Antibody Variants Against a GIY-YIG Domain Protein

The target is a GIY-YIG domain-containing protein from Alphaproteobacteria: MRQFYVYILAKHRHGALYIGVTNDLIRRVYEHREGLAPGFTKWQGIKQLVYYEQHATAATAIQREKTMKGWPRAWKIQTIEELNPTWTDLYEEICR

The starting antibody Fv, with heavy (HC) and light (LC) chains each numbered sequentially: VH: EVQLQESGTELVKPGASVKISCKASGYISSENLAHWVKQRPEQGLEWIGYILLDEGETKYNEKFKVKATLTADQSSSTAYMQLNSLTSEDSAVYFCKRQQLFDSAIEYWGQGTTLTVSS VL: DIELTQSPSSLSASLGGKVTITCKASQDVNNNIGWYQHKPGKGPRLLIHYASNLQPGIPSRFRGSGSGRDYSFSISNLEGGDIATYYCLQDYDGETFGGGTKLEIK

Predicted complex (target, then binder):
Amino acid sequence: MRQFYVYILAKHRHGALYIGVTNDLIRRVYEHREGLAPGFTKWQGIKQLVYYEQHATAATAIQREKTMKGWPRAWKIQTIEELNPTWTDLYEEICR
Amino acid sequence: EVQLQESGTELVKPGASVKISCKASGYISSENLAHWVKQRPEQGLEWIGYILLDEGETKYNEKFKVKATLTADQSSSTAYMQLNSLTSEDSAVYFCKRQQLFDSAIEYWGQGTTLTVSS
Amino acid sequence: DIELTQSPSSLSASLGGKVTITCKASQDVNNNIGWYQHKPGKGPRLLIHYASNLQPGIPSRFRGSGSGRDYSFSISNLEGGDIATYYCLQDYDGETFGGGTKLEIK
């Protein structure tokens, strides 16, 4: 069963943030970490996975990403810290 | 560079069906949405729906839910739209847009397929 | 379904001038508004995404602004190449295009 993910990358704790959607979280985050994804995250060095959530459909994930993108920065930070208060890079954890 | 190749001009009879295509060449992530957009001169642009190329999930504008069927072939990076029970109201230019799932600002457009439904 | 009311439906302006186009959504779209340029025989071209962000290669004389339900798009220092039809698009829930604005330059 395929899952979709809304995820947040950070440059560092309380740094620049990027919100994305994918159906393959490990591969997509790997691409960001290796500079293989074109665009903003590559140019800003935004590589650390600090948050993710699962969705059953692309439509709900897309809608959620669009909603979160409009949040005040403080709400984005609060969301990260509820799951990941230390802003630990979650990449190795999802690869297990 | 990513380029989209849409079907050429189509001339069809009322009541028939037609299937038009949108093939991407160059590098594009398989996680892309293929959108279809209808243009009639006096009607402007209308969004028909999308299909997620690698998964096949669809979302339709309710207006087109019966008229259009979206399919995809991931291995050839090709999206398809079938239009059923054609009438003169279906005569239009149909554009394909391919949009990266991970970043909606990254999108590519075809130059359109002209469909003429004649009696 | 989300509706977009785009105004005006047509504009006529002088070279070097400025035009402004507005787009009002039937509900809050959380800045999920794009602005497109469409010329005959070509696919639409995205100029501005997420209400105000210029696409790569788009000159800064194109500008977008707004929030909530109310969005604006402007072109300064008009050039002959700007003759086109312009559309707003919401992509918050599905997609909806505005009715379009035909720009002529005299």

All structures here are modeled, so every effect on binding is a prediction rather than a measurement.

The first variant changes HC Glu31 to Asn, Asp54 to Glu and Leu101 to Ser. Glu31 in CDR-H1 hydrogen-bonds to target Thr22 through Asp24 and pairs with Arg28. Asp54 in CDR-H2 bonds to target Asn23, and Leu101 in CDR-H3 rests on target Val21, Thr22 and Ile62. Judged against the template (the best design so far), the predicted hold is far looser. HC Glu54 keeps its bond, but Asn31 retains only target Asn23 and Ser101 leaves its patch. Lost charge pairing and nonpolar cover probably both matter.

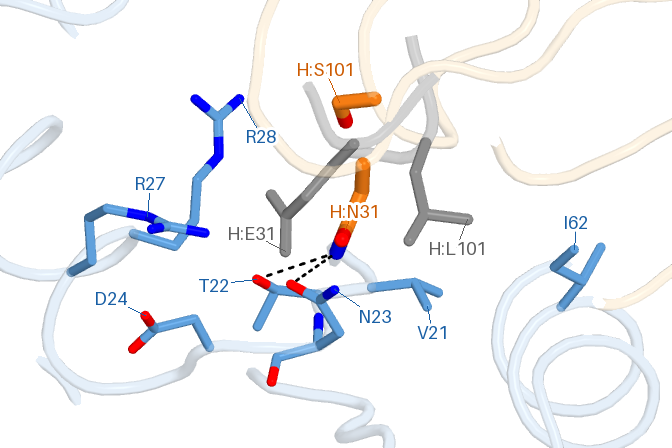
HC Glu31 to Asn and Leu101 to Ser near target Val21, Thr22, Arg28 and Ile62, with old side chains gray, new ones orange and target residues blue. Only one of the repeated predictions is pictured each time, with dashes for its possible hydrogen bonds; the text goes by what most predictions agree on, which may be fewer bonds.

The next changes HC Tyr27 to Arg, Glu57 to Leu and Phe102 to Tyr. Tyr27 grazes the target, Glu57 bonds to the backbone of target Ala58 and Ala59, and Phe102 lies against target Arg28. Introduced together, these are a predicted setback for binding. HC Tyr102 extends to target His32, Ala37 and Pro38, but Arg27 finds no stable partner. Leu57 cannot make the backbone bonds, which may outweigh the gains.

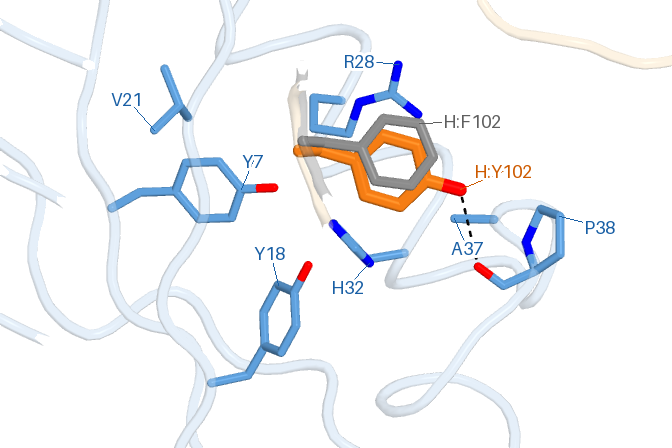
HC Phe102 to Tyr near target Arg28, His32, Ala37 and Pro38.

HC Phe102, whose backbone also bonds to target Tyr18, now changes to His alone. The predicted affinity trails the template's by a wide margin. No reliable binding pose emerges, so contacts cannot explain why.

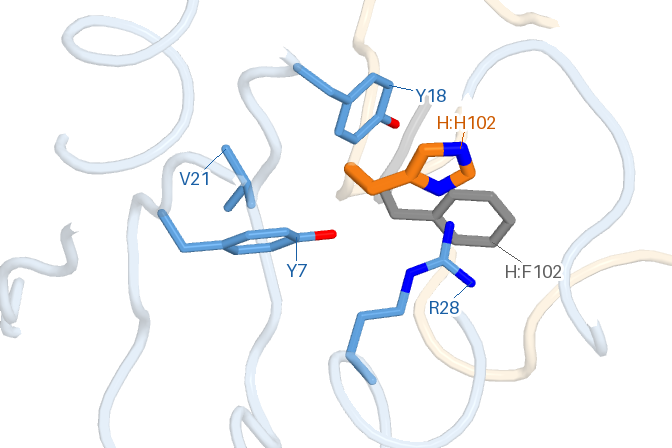
HC Phe102 to His near target Tyr18 and Arg28.

Another variant changes HC Glu57 to Asn, LC Asn30 to Val and LC Asn32 to Glu. In CDR-L1, Asn30 bonds to the backbone of target Lys66 and Thr67, and Asn32 touches Lys66. The takeaway is that predicted binding deteriorates. LC Glu32 gains a salt bridge to target Lys69, but this apparently fails to offset the backbone bonds lost at HC 57 and LC 30.

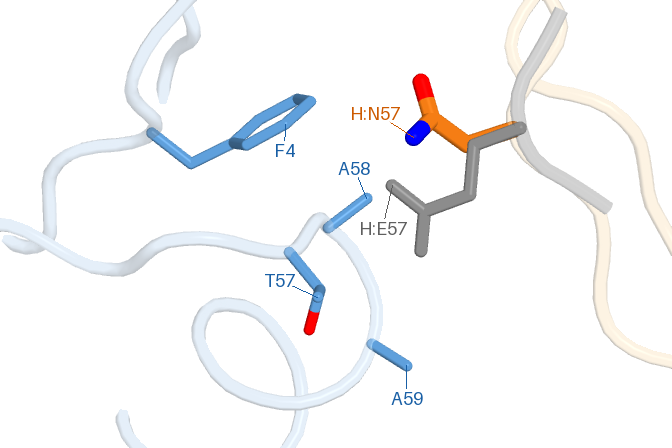
HC Glu57 to Asn near target Phe4, Ala58 and Ala59.

LC Tyr92 in CDR-L3, which lies against target Gln63 and Lys66, changes to Phe. Checked in silico, this looks about even. Phe keeps the same packing and backbone bond to target Gln63, suggesting the hydroxyl is dispensable. The template retains Tyr.

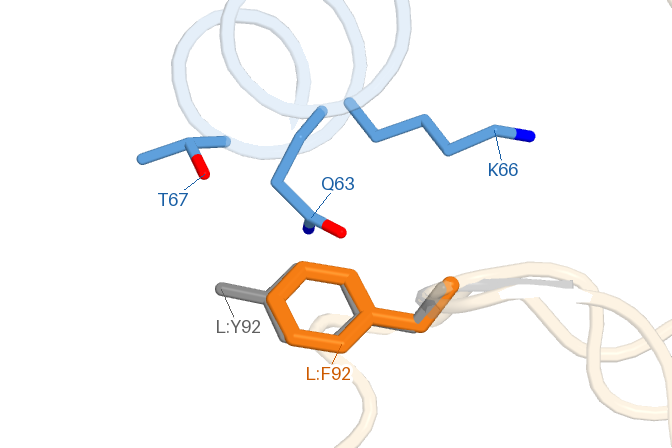
LC Tyr92 to Phe near target Gln63 and Lys66.

Next, HC Asp103 changes to Leu, HC Ile106 to Phe and LC Asn30 to Arg. The HC residues only brush target Tyr18 and Pro38, respectively, while Asn30 has its backbone bonds. Relative to the template, the modeled hold is looser. HC Leu103 reaches target Pro38, but Phe106 adds little. LC Arg30 gives up the bonds and brings positive charge near target Lys66, a plausible cost.

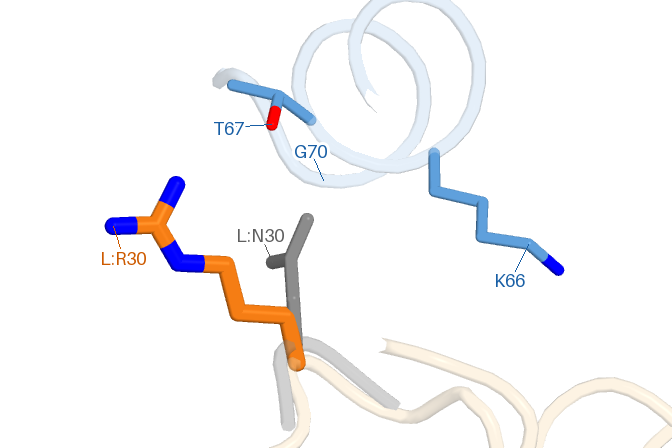
LC Asn30 to Arg near target Lys66 and Thr67.

HC Leu101, on target Val21, Thr22 and Ile62, changes to Arg. This is a large predicted setback for binding. The model settles on no dependable pose, but a long, charged side chain presumably suits this mostly nonpolar patch poorly.

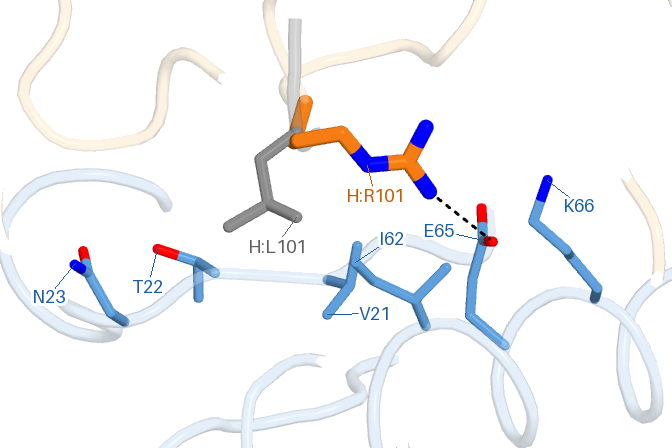
HC Leu101 to Arg near target Val21, Thr22 and Ile62.

The following variant changes HC Ser29 to Phe, Glu55 to Asp and Glu57 to Ile. Ser29 bonds to target Arg28, Glu55 engages target Arg2, Phe4 and Asn23, and Glu57 holds the backbone of target Ala58 and Ala59. The computed affinity falls far below the template's. HC Phe29 trades its hydrogen bond for packing, Asp55 keeps its polar contacts but leaves target Phe4, and Ile57 loses the backbone bonds. Any of these could contribute.

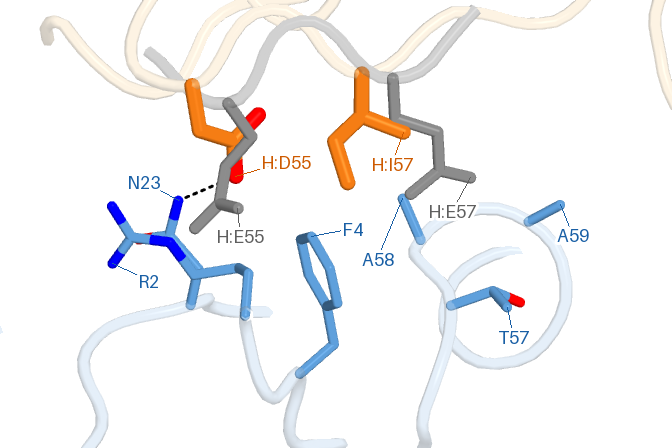
HC Glu55 to Asp and Glu57 to Ile near target Arg2, Phe4, Ala58 and Ala59.

HC Ser104 in CDR-H3, which only skims target Lys69, changes to Arg. Here the prediction is that binding improves. Arg104 lies along target Ile62 and forms a salt bridge with Glu65. Reaching this acid in a lysine-rich helix appears to be worth the LC contacts lost at target Lys66, Thr67 and Lys69. This variant becomes the template.

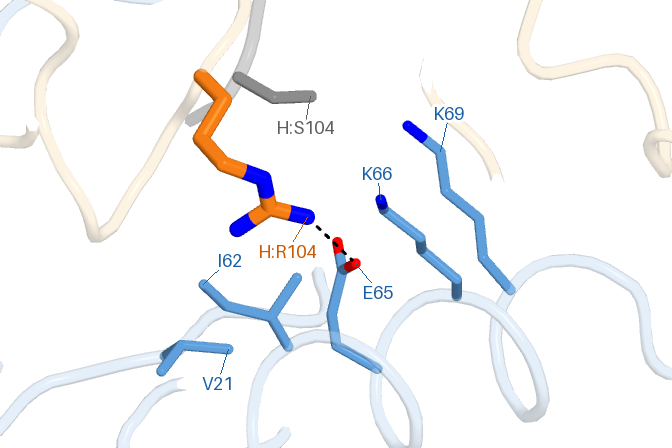
HC Ser104 to Arg near target Ile62, Glu65 and Lys69.

On this template, HC Gln100 changes to Phe, Leu101 to His and Phe102 to Thr. Gln100 has no lasting contact, Leu101 covers its patch plus target Phe4, and Phe102 now spans target Arg28, His32, Ala37 and Pro38. In silico, this looks like a major downgrade. HC Phe100 stays unengaged, His101 and Thr102 touch only target Thr22, and HC Glu31 loses its salt bridge. The loop probably no longer fills this surface.

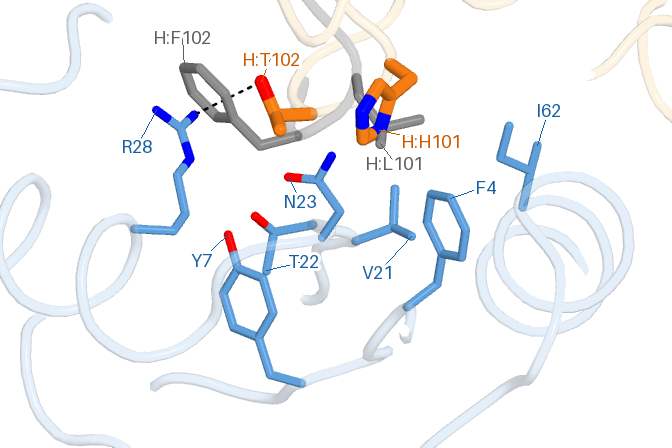
HC Leu101 to His and Phe102 to Thr near target Val21, Thr22, Arg28 and Ile62.

Then HC Glu31 changes to Gly, Glu57 to Val and Arg104 to Pro. The old residues engage target Arg28, the Ala58 and Ala59 backbone, and Glu65, respectively. Compared with the template, the predicted hold is much looser. No trustworthy pose results. Removing these polar anchors together is a likely cause, and proline may also distort the loop.

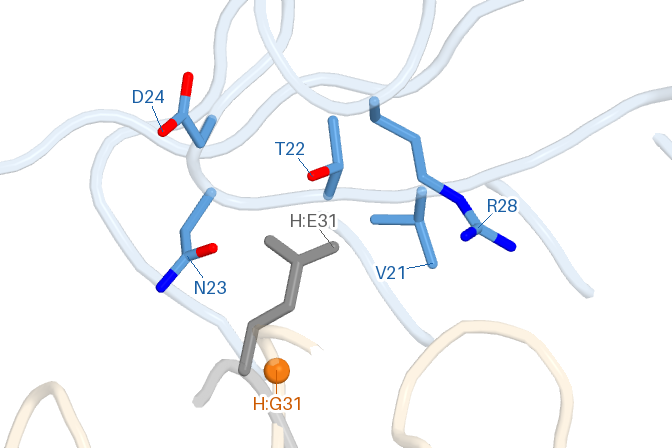
HC Glu31 to Gly near target Thr22, Asn23 and Arg28.

Another variant changes HC Leu52 to Trp, Asp54 to Glu and Phe102 to His. Leu52 in CDR-H2 touches only target Phe4, Asp54 engages target Arg2 and Asn23, and Phe102 covers the surface around target Arg28. Introduced together, these are a predicted improvement for binding, and they enter the template. HC Trp52 spreads across target Phe4, Asn23, Ala58 and Ile62, perhaps compensating as HC Glu57 loses its backbone bonds. Glu54 keeps target Asn23, and His102 bonds to the Pro38 backbone. Because His102 fares badly alone in the starting design, its fit seems to depend on the other changes present.

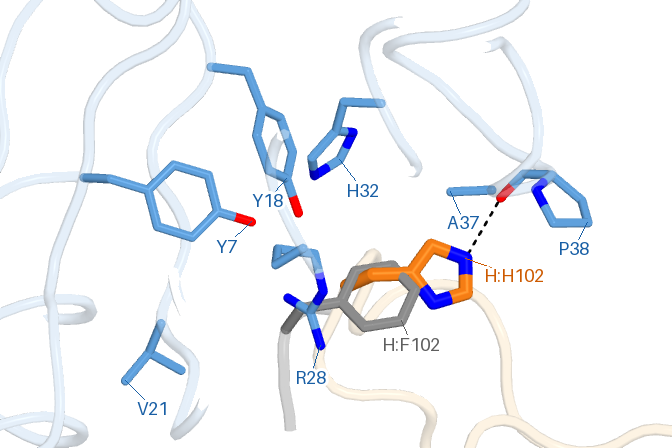
HC Phe102 to His near target Tyr18, Arg28, Ala37 and Pro38.

Next come HC Trp52 to Leu, His102 to Phe and Arg104 to Ser, at positions touching target Phe4 and Ile62, Arg28 and Pro38, and Glu65, respectively. The expected affinity trails the template's. HC Leu52 covers less surface, Phe102 lacks the bond to target Pro38, and Ser104 makes no stable contact. Those losses probably explain the decline, though their shares are unresolved.

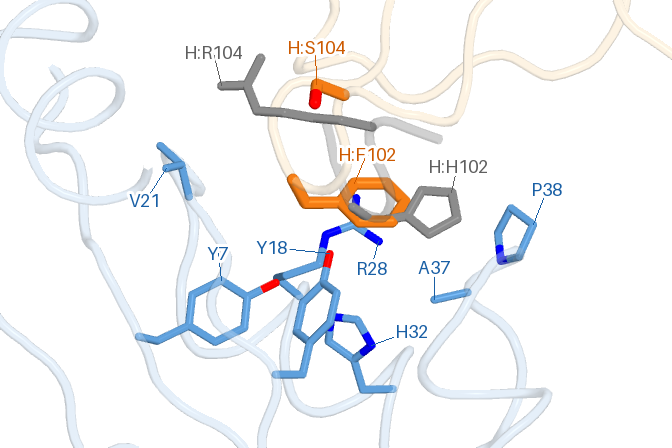
HC His102 to Phe and Arg104 to Ser, with target Tyr18, Arg28 and Pro38 drawn.

HC Leu53, which has no persistent target contact, changes to Gln. The takeaway is that predicted binding holds about steady. Gln53 also stays clear of the target, which likely explains the tolerance. The template is unchanged.

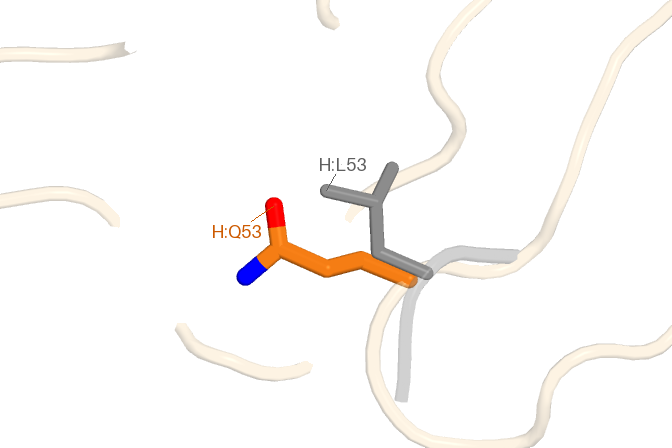
HC Leu53 to Gln, with no target residue close enough to draw.

A further variant combines HC Leu53 to Gln, HC Glu55 to Val and LC Tyr92 to Phe. Leu53 is unengaged, Glu55 pairs with target Arg2 and touches Phe4 and Asn23, and Tyr92 now also bonds to target Thr67. Checked in silico, this looks like an upgrade, and all three changes are kept. HC Val55 loses the salt bridge but keeps the packing and bonds to target Arg2 through its backbone. HC Trp52 extends onto target Val21 and Thr22, while LC Phe92 stays on target Lys66. The other changes are each about neutral alone, which points toward Val55, although it is never tested by itself.

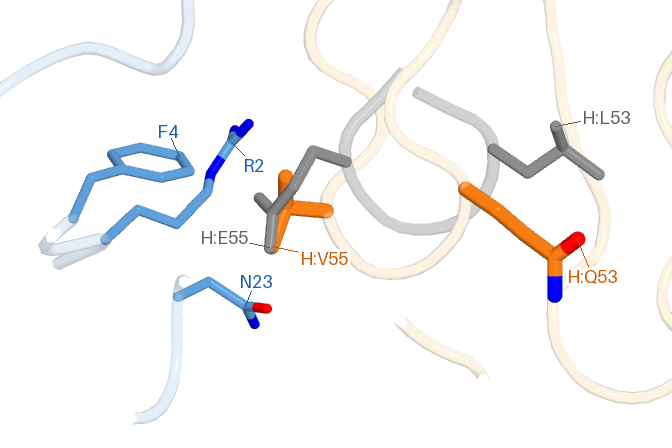
HC Glu55 to Val and Leu53 to Gln, with target Arg2, Phe4 and Asn23 drawn.

This variant is the best overall, predicted to bind far better than the start. It carries HC Trp52, Gln53, Glu54, Val55, His102 and Arg104, and LC Phe92.

Its sequence is: VH: EVQLQESGTELVKPGASVKISCKASGYISSENLAHWVKQRPEQGLEWIGYIWQEVGETKYNEKFKVKATLTADQSSSTAYMQLNSLTSEDSAVYFCKRQQLHDRAIEYWGQGTTLTVSS VL: DIELTQSPSSLSASLGGKVTITCKASQDVNNNIGWYQHKPGKGPRLLIHYASNLQPGIPSRFRGSGSGRDYSFSISNLEGGDIATYYCLQDFDGETFGGGTKLEIK

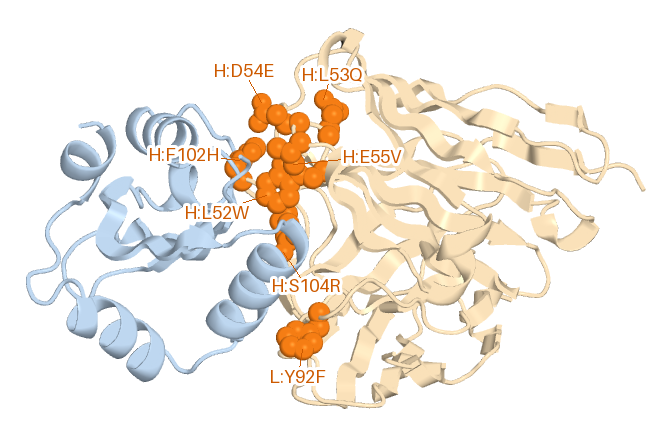
The final complex, with target pale blue, binder pale orange and changed side chains as orange spheres.

The predictions favor nonpolar cover of target Phe4, Val21, Ala58 and Ile62, best seen with Trp at HC 52 and Val at HC 55 while Leu is retained at HC 101. Around this patch they favor complementary charges: HC Glu31 for target Arg27 and Arg28, HC Arg104 for target Glu65, and LC Asp91, never varied, for target Lys66. An acid at HC 54 suits target Asn23, and Glu at HC 57 suits the target Ala58 backbone. Rings fit at LC 92 and HC 102, although His at 102 is favored only in combination.

The predictions argue against polar or charged residues at HC 101. Every variant replacing HC Glu31, HC Glu57 or LC Asn30 is also predicted to bind worse, so these are best retained, though none is changed alone.